A binder for this site on a Bacteroidales fibronectin type-III domain-containing protein had to meet several kinds of chemistry at once. The surface mixed positively charged arginines and lysines with aromatic and aliphatic side chains, spread over β-strands and their connecting loops.

Target sequence: MTVTLISATVCRPPGPPGTPEIVDFGKDWCTIEFTAPDDDGGCAIMRYRISYRYKGGLWNVWTSKAKLFRVRLVGLLEGKNVQFRVSAINAEGEGEPSKPSEMVLLQ

Starting binder, a 121-residue nanobody: DVQLVESGGGLVQAGGSLRLSCAASGFTDDDDASYWGRQAPGKGREWVSGIDGYDGYTAYASSVKGRFTISRDNAKNTLYLQMNNLKPEDTALYYCARPEAVSEDEAYIYWGQGTQVTVSS

Predicted complex (target, then binder):
Amino acid sequence: MTVTLISATVCRPPGPPGTPEIVDFGKDWCTIEFTAPDDDGGCAIMRYRISYRYKGGLWNVWTSKAKLFRVRLVGLLEGKNVQFRVSAINAEGEGEPSKPSEMVLLQ
Amino acid sequence: DVQLVESGGGLVQAGGSLRLSCAASGFTDDDDASYWGRQAPGKGREWVSGIDGYDGYTAYASSVKGRFTISRDNAKNTLYLQMNNLKPEDTALYYCARPEAVSEDEAYIYWGQGTQVTVSS
């Protein structure tokens, strides 16, 4: 029996992605852009978790399966300040989230 | 076509309880979050509670924390909100909501038509 030890056993969750930027928004929608983490943890990043929150509220997961770096979310609550954060997921799990974006008032 | 249909609202005395249901159909990803919102008379719609489809994490607005419990039954495609110790301030039209991707770079949060909850003093 041959036991092969390869570097896959040193994989860690990824580092945080770049801080997301709200690049456009309206009364009930935002478009965000973000960047991959500098540190993928030694394994390929499979997807991203994108979360948002309204001022004074808790984080809401929008999706845990994002694969694109520019994403538009429609159906947000009008008249609220909103911000976003992103974390990366590899085979070892979810890494630390990015710093939150600046807030924007949806109007 | 995606669809969300709320039910279980009604008239209840203060201190009472109701359980709301939201039947979902046509959605493609059970890992996306689901949540409840509400709209009181003369006010904008507000977020109430959410549940993450990926890891089951739950969150609540401070005004309902400890009184409301969100849950989800994936086998029935149904989201629930158990509301206990209801107050007149909880009177609102309650909506469920869930995202659905419409392309690789866009998603919509879809909202149901709502179910009325009225709490009398």
């Amino acid at each position: 029996m041959t036991v092969t030890l390869i570097s896959a056993t040193v994989c860690r969750p990824p580092g945080p992605p770049g801080t997301p930027e709200i690049v456009d928004f309206g009364k009930d929608w935002c478009t965000i852009e973000f960047t991959a983490p500098d540190d993928d943890g030694g394994c390929a990043i499979m997807r991203y978790r994108i979360s948002y929150r309204y001022k004074g509220g808790l984080w809401n997961v929008w999706t845990s399966k994002a694969k694109l770096f520019r994403v538009r979310l429609v159906g947000l609550l009008e008249g609220k300040n909103v911000q976003f954060r992103v974390s990366a997921i590899n085979a070892e799990g979810e890494g630390e989230p990015s710093k939150p974006s600046e807030m924007v008032l949806l109007q | 076509d995606v669809q969300l249909v709320e039910s279980g609202g009604g008239l209840v005395q203060a201190g009472g309880s109701l359980r709301l249901s939201c039947a979902a159909s046509g959605f493609t990803d059970d890992d996306d979050a689901s949540y409840w919102g509400r709209q009181a008379p003369g006010k904008g719609r507000e977020w109430v509670s959410g549940i993450d489809g990926y890891d089951g994490y739950t969150a609540y607005a401070s005004s309902v924390k400890g009184r409301f419990t969100i849950s989800r039954d994936n086998a029935k495609n149904t989201l629930y909100l158990q509301m206990n110790n209801l107050k007149p301030e909880d009177t609102a039209l309650y909506y469920c909501a869930r995202p659905e991707a419409v392309s690789e770079d866009e998603a919509y949060i879809y909202w149901g038509q709502g179910t009325q909850v009225t709490v009398s003093s």

All structures and effects reported here were computed by prediction rather than measured. Numbering is sequential along each chain and follows no antibody scheme. Each round made one replacement in the binder's recognition loops (CDR1 to CDR3) and compared the result with the current lead, the best design up to that point.

## Round 1: Asp31Glu

Asp31Glu, in CDR1, left the predicted interaction with the target essentially unchanged. Aspartate had rested against target Lys65 and formed a salt bridge with it, whereas the longer glutamate paired with target Arg47. One charge pair apparently substituted for another, and the starting design remained the current lead.

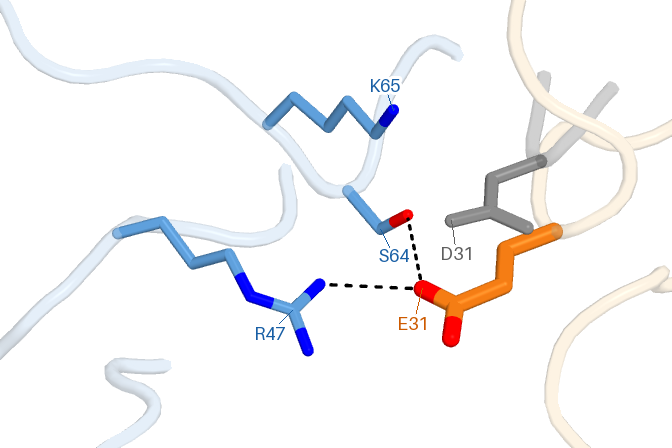
Asp31Glu with target Arg47, Ser64 and Lys65, showing the old side chain in gray, the new one in orange and target residues in blue. These views use one predicted model apiece and draw its polar contacts as dashes; a bond that most other predictions lack is treated as absent in the text.

## Round 2: Asp55Trp

Asp55Trp was neutral for predicted binding and was not kept. This CDR2 position exchanged a salt bridge with target Arg49 for a hydrogen bond to target Glu94. The indole NH can donate to a carboxylate, which may have offset the lost charge pair.

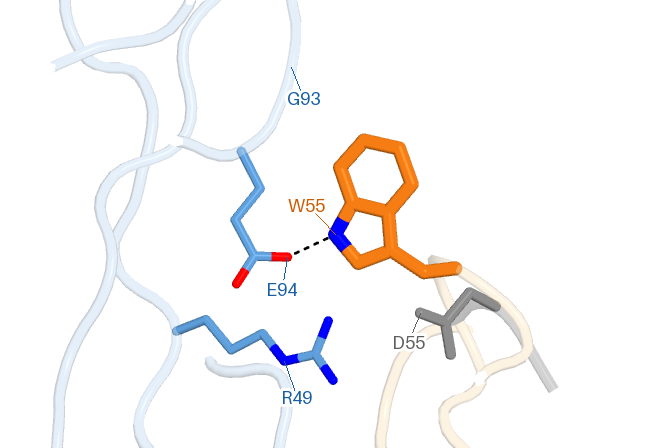
Asp55Trp with target Arg49, Gly93 and Glu94.

## Round 3: Asp105Pro

Asp105Pro was evaluated next, and the resulting design was predicted to bind more loosely than the current lead. In CDR3, aspartate had made a backbone-to-backbone hydrogen bond with target Arg72; with proline, the binder could not be placed reliably. Proline lacks an amide hydrogen and restricts the backbone, so it probably disturbed this strand-like pairing. Aspartate was retained.

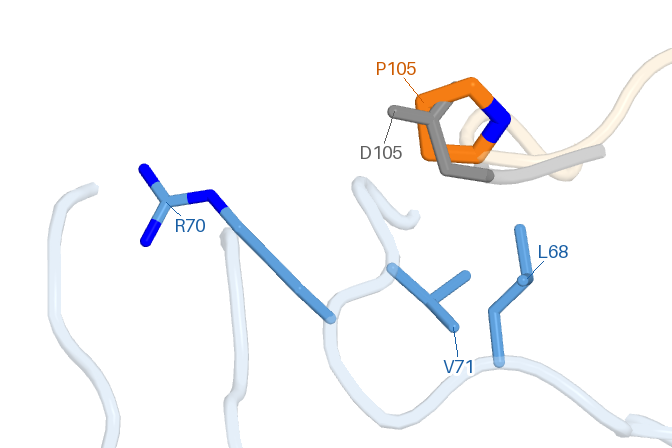
Asp105Pro with target Leu68, Arg70 and Val71.

## Round 4: Tyr54Thr

Tyr54Thr made little difference to the modelled interaction and was set aside. The CDR2 tyrosine had hydrogen-bonded to target Arg47 and lain against Ser64, while threonine met target Arg49 in a shifted pose. Binder Asp52 lost its salt bridge and binder Trp47 its hold on target Asn60, but new packing elsewhere against target Leu58, Asn60 and Leu68 may have compensated.

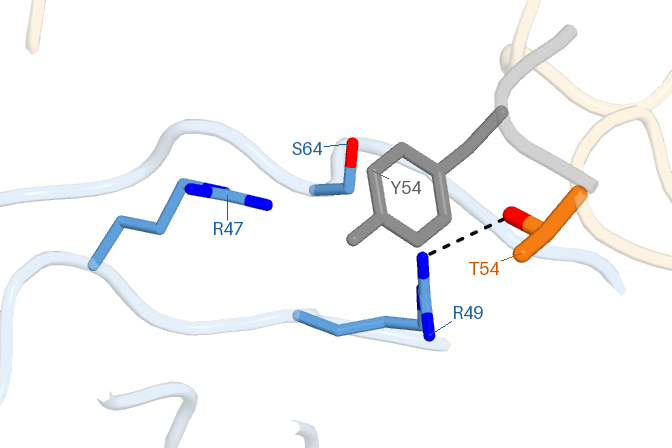
Tyr54Thr with target Arg47, Arg49 and Ser64.

## Round 5: Tyr57Phe

Tyr57Phe was computed to be neutral for binding. The CDR2 tyrosine had only grazed target Trp59, and phenylalanine found no consistent partner, suggesting that the hydroxyl contributed little in this design. The current lead was unchanged.

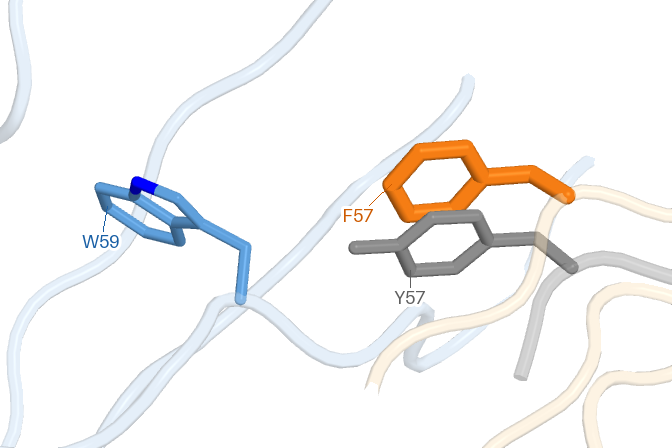
Tyr57Phe with target Trp59.

## Round 6: Tyr108Ala

Tyr108Ala gave a looser predicted binder than the current lead and was discarded. The CDR3 tyrosine had packed against target Val74, and the alanine variant yielded no dependable binding geometry. A methyl group presumably could not match the ring in covering this nonpolar side chain or in supporting the loop.

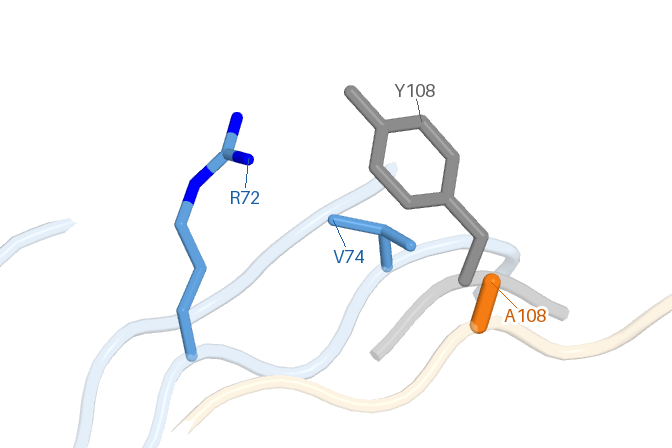
Tyr108Ala with target Arg72 and Val74.

## Round 7: Asp29Trp

Asp29Trp weakened the predicted interaction with the target. The CDR1 aspartate had lain against target Lys65 in a salt bridge, whereas the position of the tryptophan variant on the target was uncertain. Either the lost negative charge or the added bulk could have been responsible, and aspartate stayed.

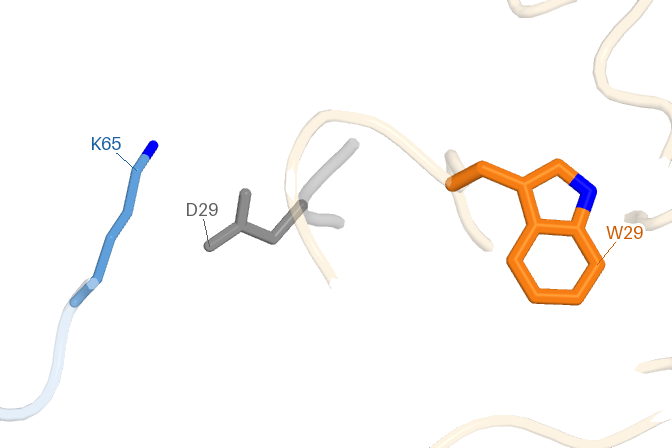
Asp29Trp with target Lys65, the variant superimposed on the earlier design's pose.

## Round 8: Ala107Val

Ala107Val was favorable for predicted binding, and the variant became the current lead. Valine preserved alanine's packing against target Trp62 and its backbone hydrogen bonds with target Arg72 and Val74, and it also reached target Leu73. A larger, β-branched side chain plausibly filled this nonpolar spot better while favoring an extended CDR3 backbone.

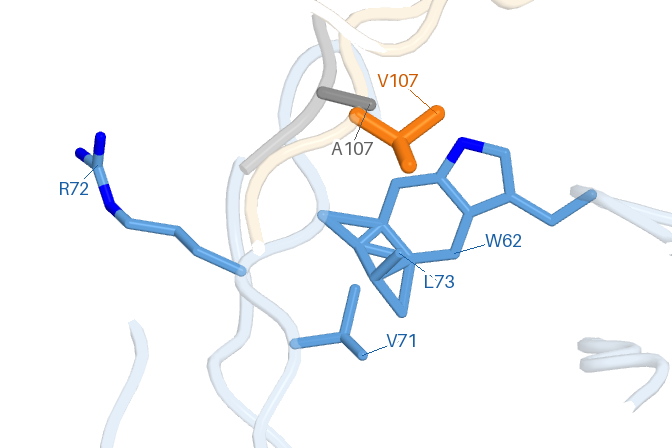
Ala107Val with target Trp62, Val71, Arg72 and Leu73.

## Round 9: Asp32Tyr

With Asp32Tyr, the design was expected to bind about as tightly as the current lead, and it was not adopted. The CDR1 aspartate had only brushed target residues Trp62 to Lys65, and tyrosine made no persistent contact. Nearby changes may have balanced out: binder Ile109 gained packing against target Leu73 but lost it against Trp62, and CDR1 lost packing against target Val61 and Lys65.

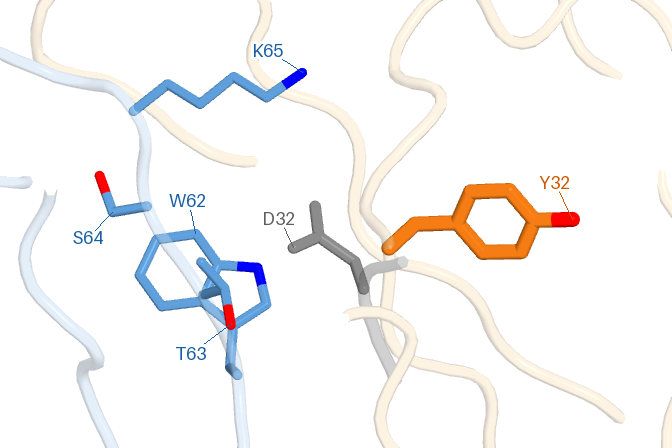
Asp32Tyr with target Trp62, Thr63, Ser64 and Lys65.

## Round 10: Pro99Thr

Pro99Thr strengthened the modelled interaction and was carried forward with Ala107Val. Both residues at this CDR3 position made only glancing contact with target Trp62, so direct contacts did not explain the gain. Removing proline may have let the loops settle differently. Binder Asp31 and Asp32 gained contacts with target Lys65, and binder Tyr35 with target Val61, although some other packing was lost.

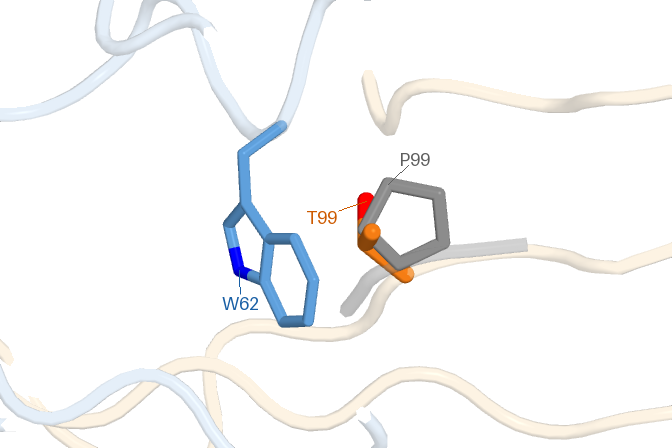
Pro99Thr with target Trp62.

## Round 11: Glu106Asp

Glu106Asp was neutral for computed binding, and glutamate was retained. Both acids at this CDR3 position lay against target Arg72 and formed a salt bridge with it. The flexible arginine apparently accommodated a partner one methylene shorter.

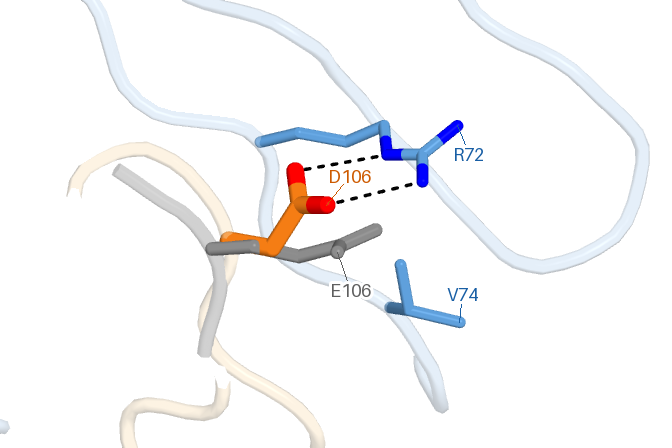
Glu106Asp with target Arg72 and Val74.

## Round 12: Asp52Ser

Asp52Ser produced a binder predicted to be about as tight as the current lead, which stayed in place. The CDR2 aspartate had engaged the target through a salt bridge with Arg49, packing against Val61 and a hydrogen bond to Ser64. Serine merely skimmed target Arg49, Val61 and Thr63, implying that the aspartate's interactions brought little net benefit.

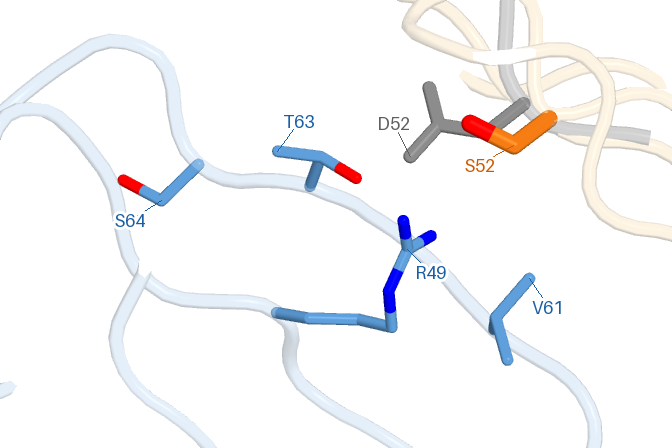
Asp52Ser with target Arg49, Val61, Thr63 and Ser64.

## Round 13: Val107Asn

Val107Asn weakened the computed interaction and was dropped. Asparagine kept the backbone hydrogen bonds with target Arg72 and Val74 and still met target Trp62, but it lost valine's packing against target Thr63. A polar amide was probably a poorer match for the aromatic surface, and asparagine is also less inclined to form a strand.

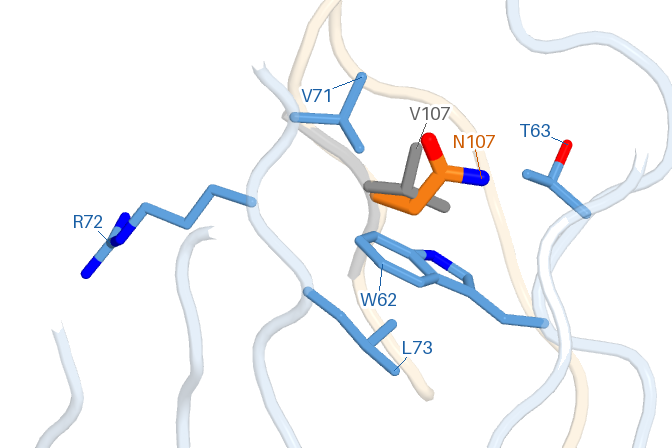
Val107Asn with target Trp62, Thr63, Val71, Arg72 and Leu73.

## Round 14: Asp32Tyr

Asp32Tyr, now made in a binder carrying Thr99, was favorable for predicted binding and entered the current lead. Aspartate's salt bridge with target Lys65 disappeared and tyrosine again had no stable target partner, so the benefit was presumably indirect. Binder Ala33 gained packing against target Trp62, binder Tyr35 hydrogen-bonded to target Tyr52, and binder Asp52 moved its hydrogen bond from target Ser64 to Thr63. The same replacement had been neutral with Pro99 in the binder, indicating that its effect depended on the surrounding sequence.

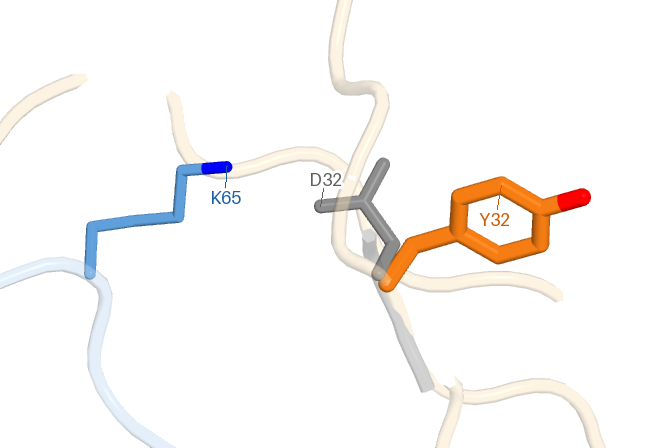
Asp32Tyr with target Lys65.

## Round 15: Asp52Lys

When Asp52Lys was evaluated, the design was predicted to bind far more loosely than the current lead and was rejected. Lysine still lay against target Val61, but it lost the hydrogen bond to target Thr63 and put a positive charge beside target Arg49, the former salt-bridge partner. Because serine had been tolerated here, repulsion, perhaps with added bulk, was a likelier cause than loss of the bridge.

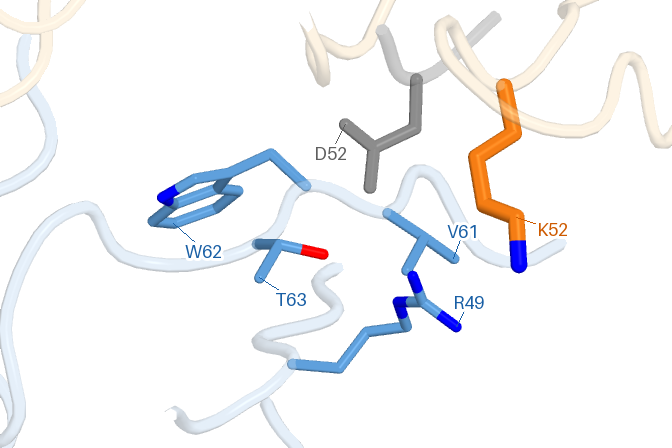
Asp52Lys with target Arg49, Val61, Trp62 and Thr63.

## Round 16: Ile109Trp

Ile109Trp greatly weakened the predicted interaction and was not kept. Tryptophan preserved this CDR3 position's backbone hydrogen bond with target Val74 and contact with Gly75, and it added packing and a hydrogen bond to target Tyr52. However, binder Tyr35 lost its hydrogen bonds to target Tyr52 and the Val61 backbone, and binder Trp47 came away from target Tyr54. The large indole seemed to gain its contacts by displacing more useful ones.

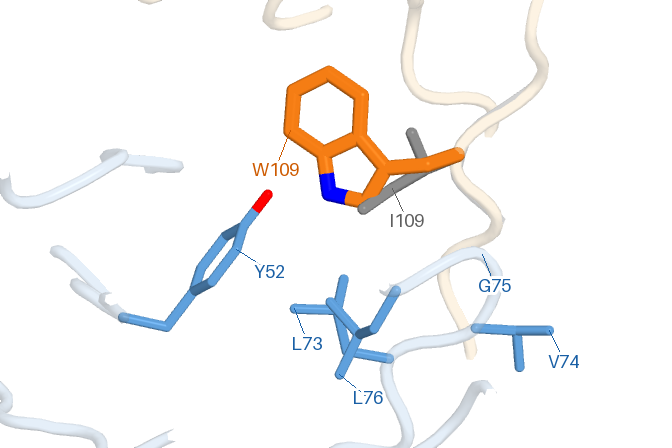
Ile109Trp with target Tyr52, Leu73, Val74, Gly75 and Leu76.

## Round 17: Val107Ala

Val107Ala, a return to the starting residue, was strongly unfavorable for modelled binding, and valine stayed. Alanine retained the contact with target Trp62 and the backbone hydrogen bonds with target Arg72 and Val74, so the contacts alone did not account for the drop. The result agreed with the inference that valine's nonpolar volume and strand preference suited this position.

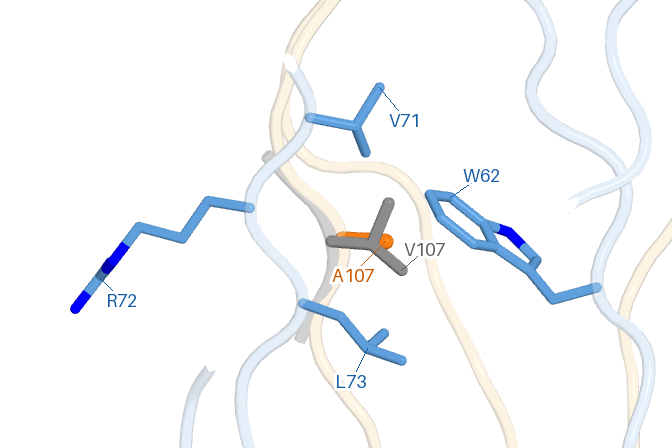
Val107Ala with target Trp62, Val71, Arg72 and Leu73.

## The final design

The best design overall was the lead from round 14, carrying Asp32Tyr/Pro99Thr/Ala107Val. Its predicted binding was far better than that of the starting nanobody, and its interface was modelled with confidence.

Final sequence: DVQLVESGGGLVQAGGSLRLSCAASGFTDDDYASYWGRQAPGKGREWVSGIDGYDGYTAYASSVKGRFTISRDNAKNTLYLQMNNLKPEDTALYYCARTEAVSEDEVYIYWGQGTQVTVSS

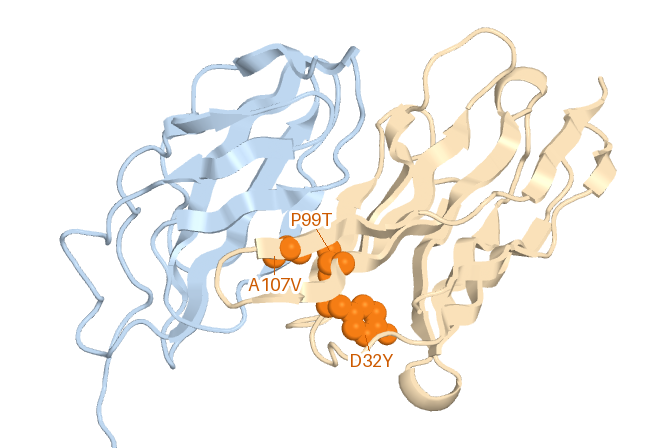
The whole final complex, with the target in pale blue, the binder in pale orange and the side chains that differ from the start as orange spheres.

## What the target wants from a binder

The predictions favored a CDR3 that paired its backbone, at binder positions 105, 107 and 109, with target Arg72 and Val74. Along this stretch they preferred valine at 107 against target Trp62, tyrosine over alanine at 108, and isoleucine over tryptophan at 109. Either acid served at 106 opposite target Arg72. Binder Tyr35 and the framework residues Trp47 and Trp111 extended the interface, although none was varied.

Toward the target's basic residues, the predictions favored keeping binder Asp29 beside target Lys65, while individual salt bridges from binder positions 31, 52 and 55 could be exchanged or lost. Binder Thr99, and Tyr32 in its presence, were preferred despite little direct contact, probably for their influence on neighboring residues.

The binder changes to avoid, according to the predictions, were proline at 105, alanine or asparagine at 107, removal of the ring at 108, tryptophan at 29 or 109, and a positive charge at 52 facing target Arg49.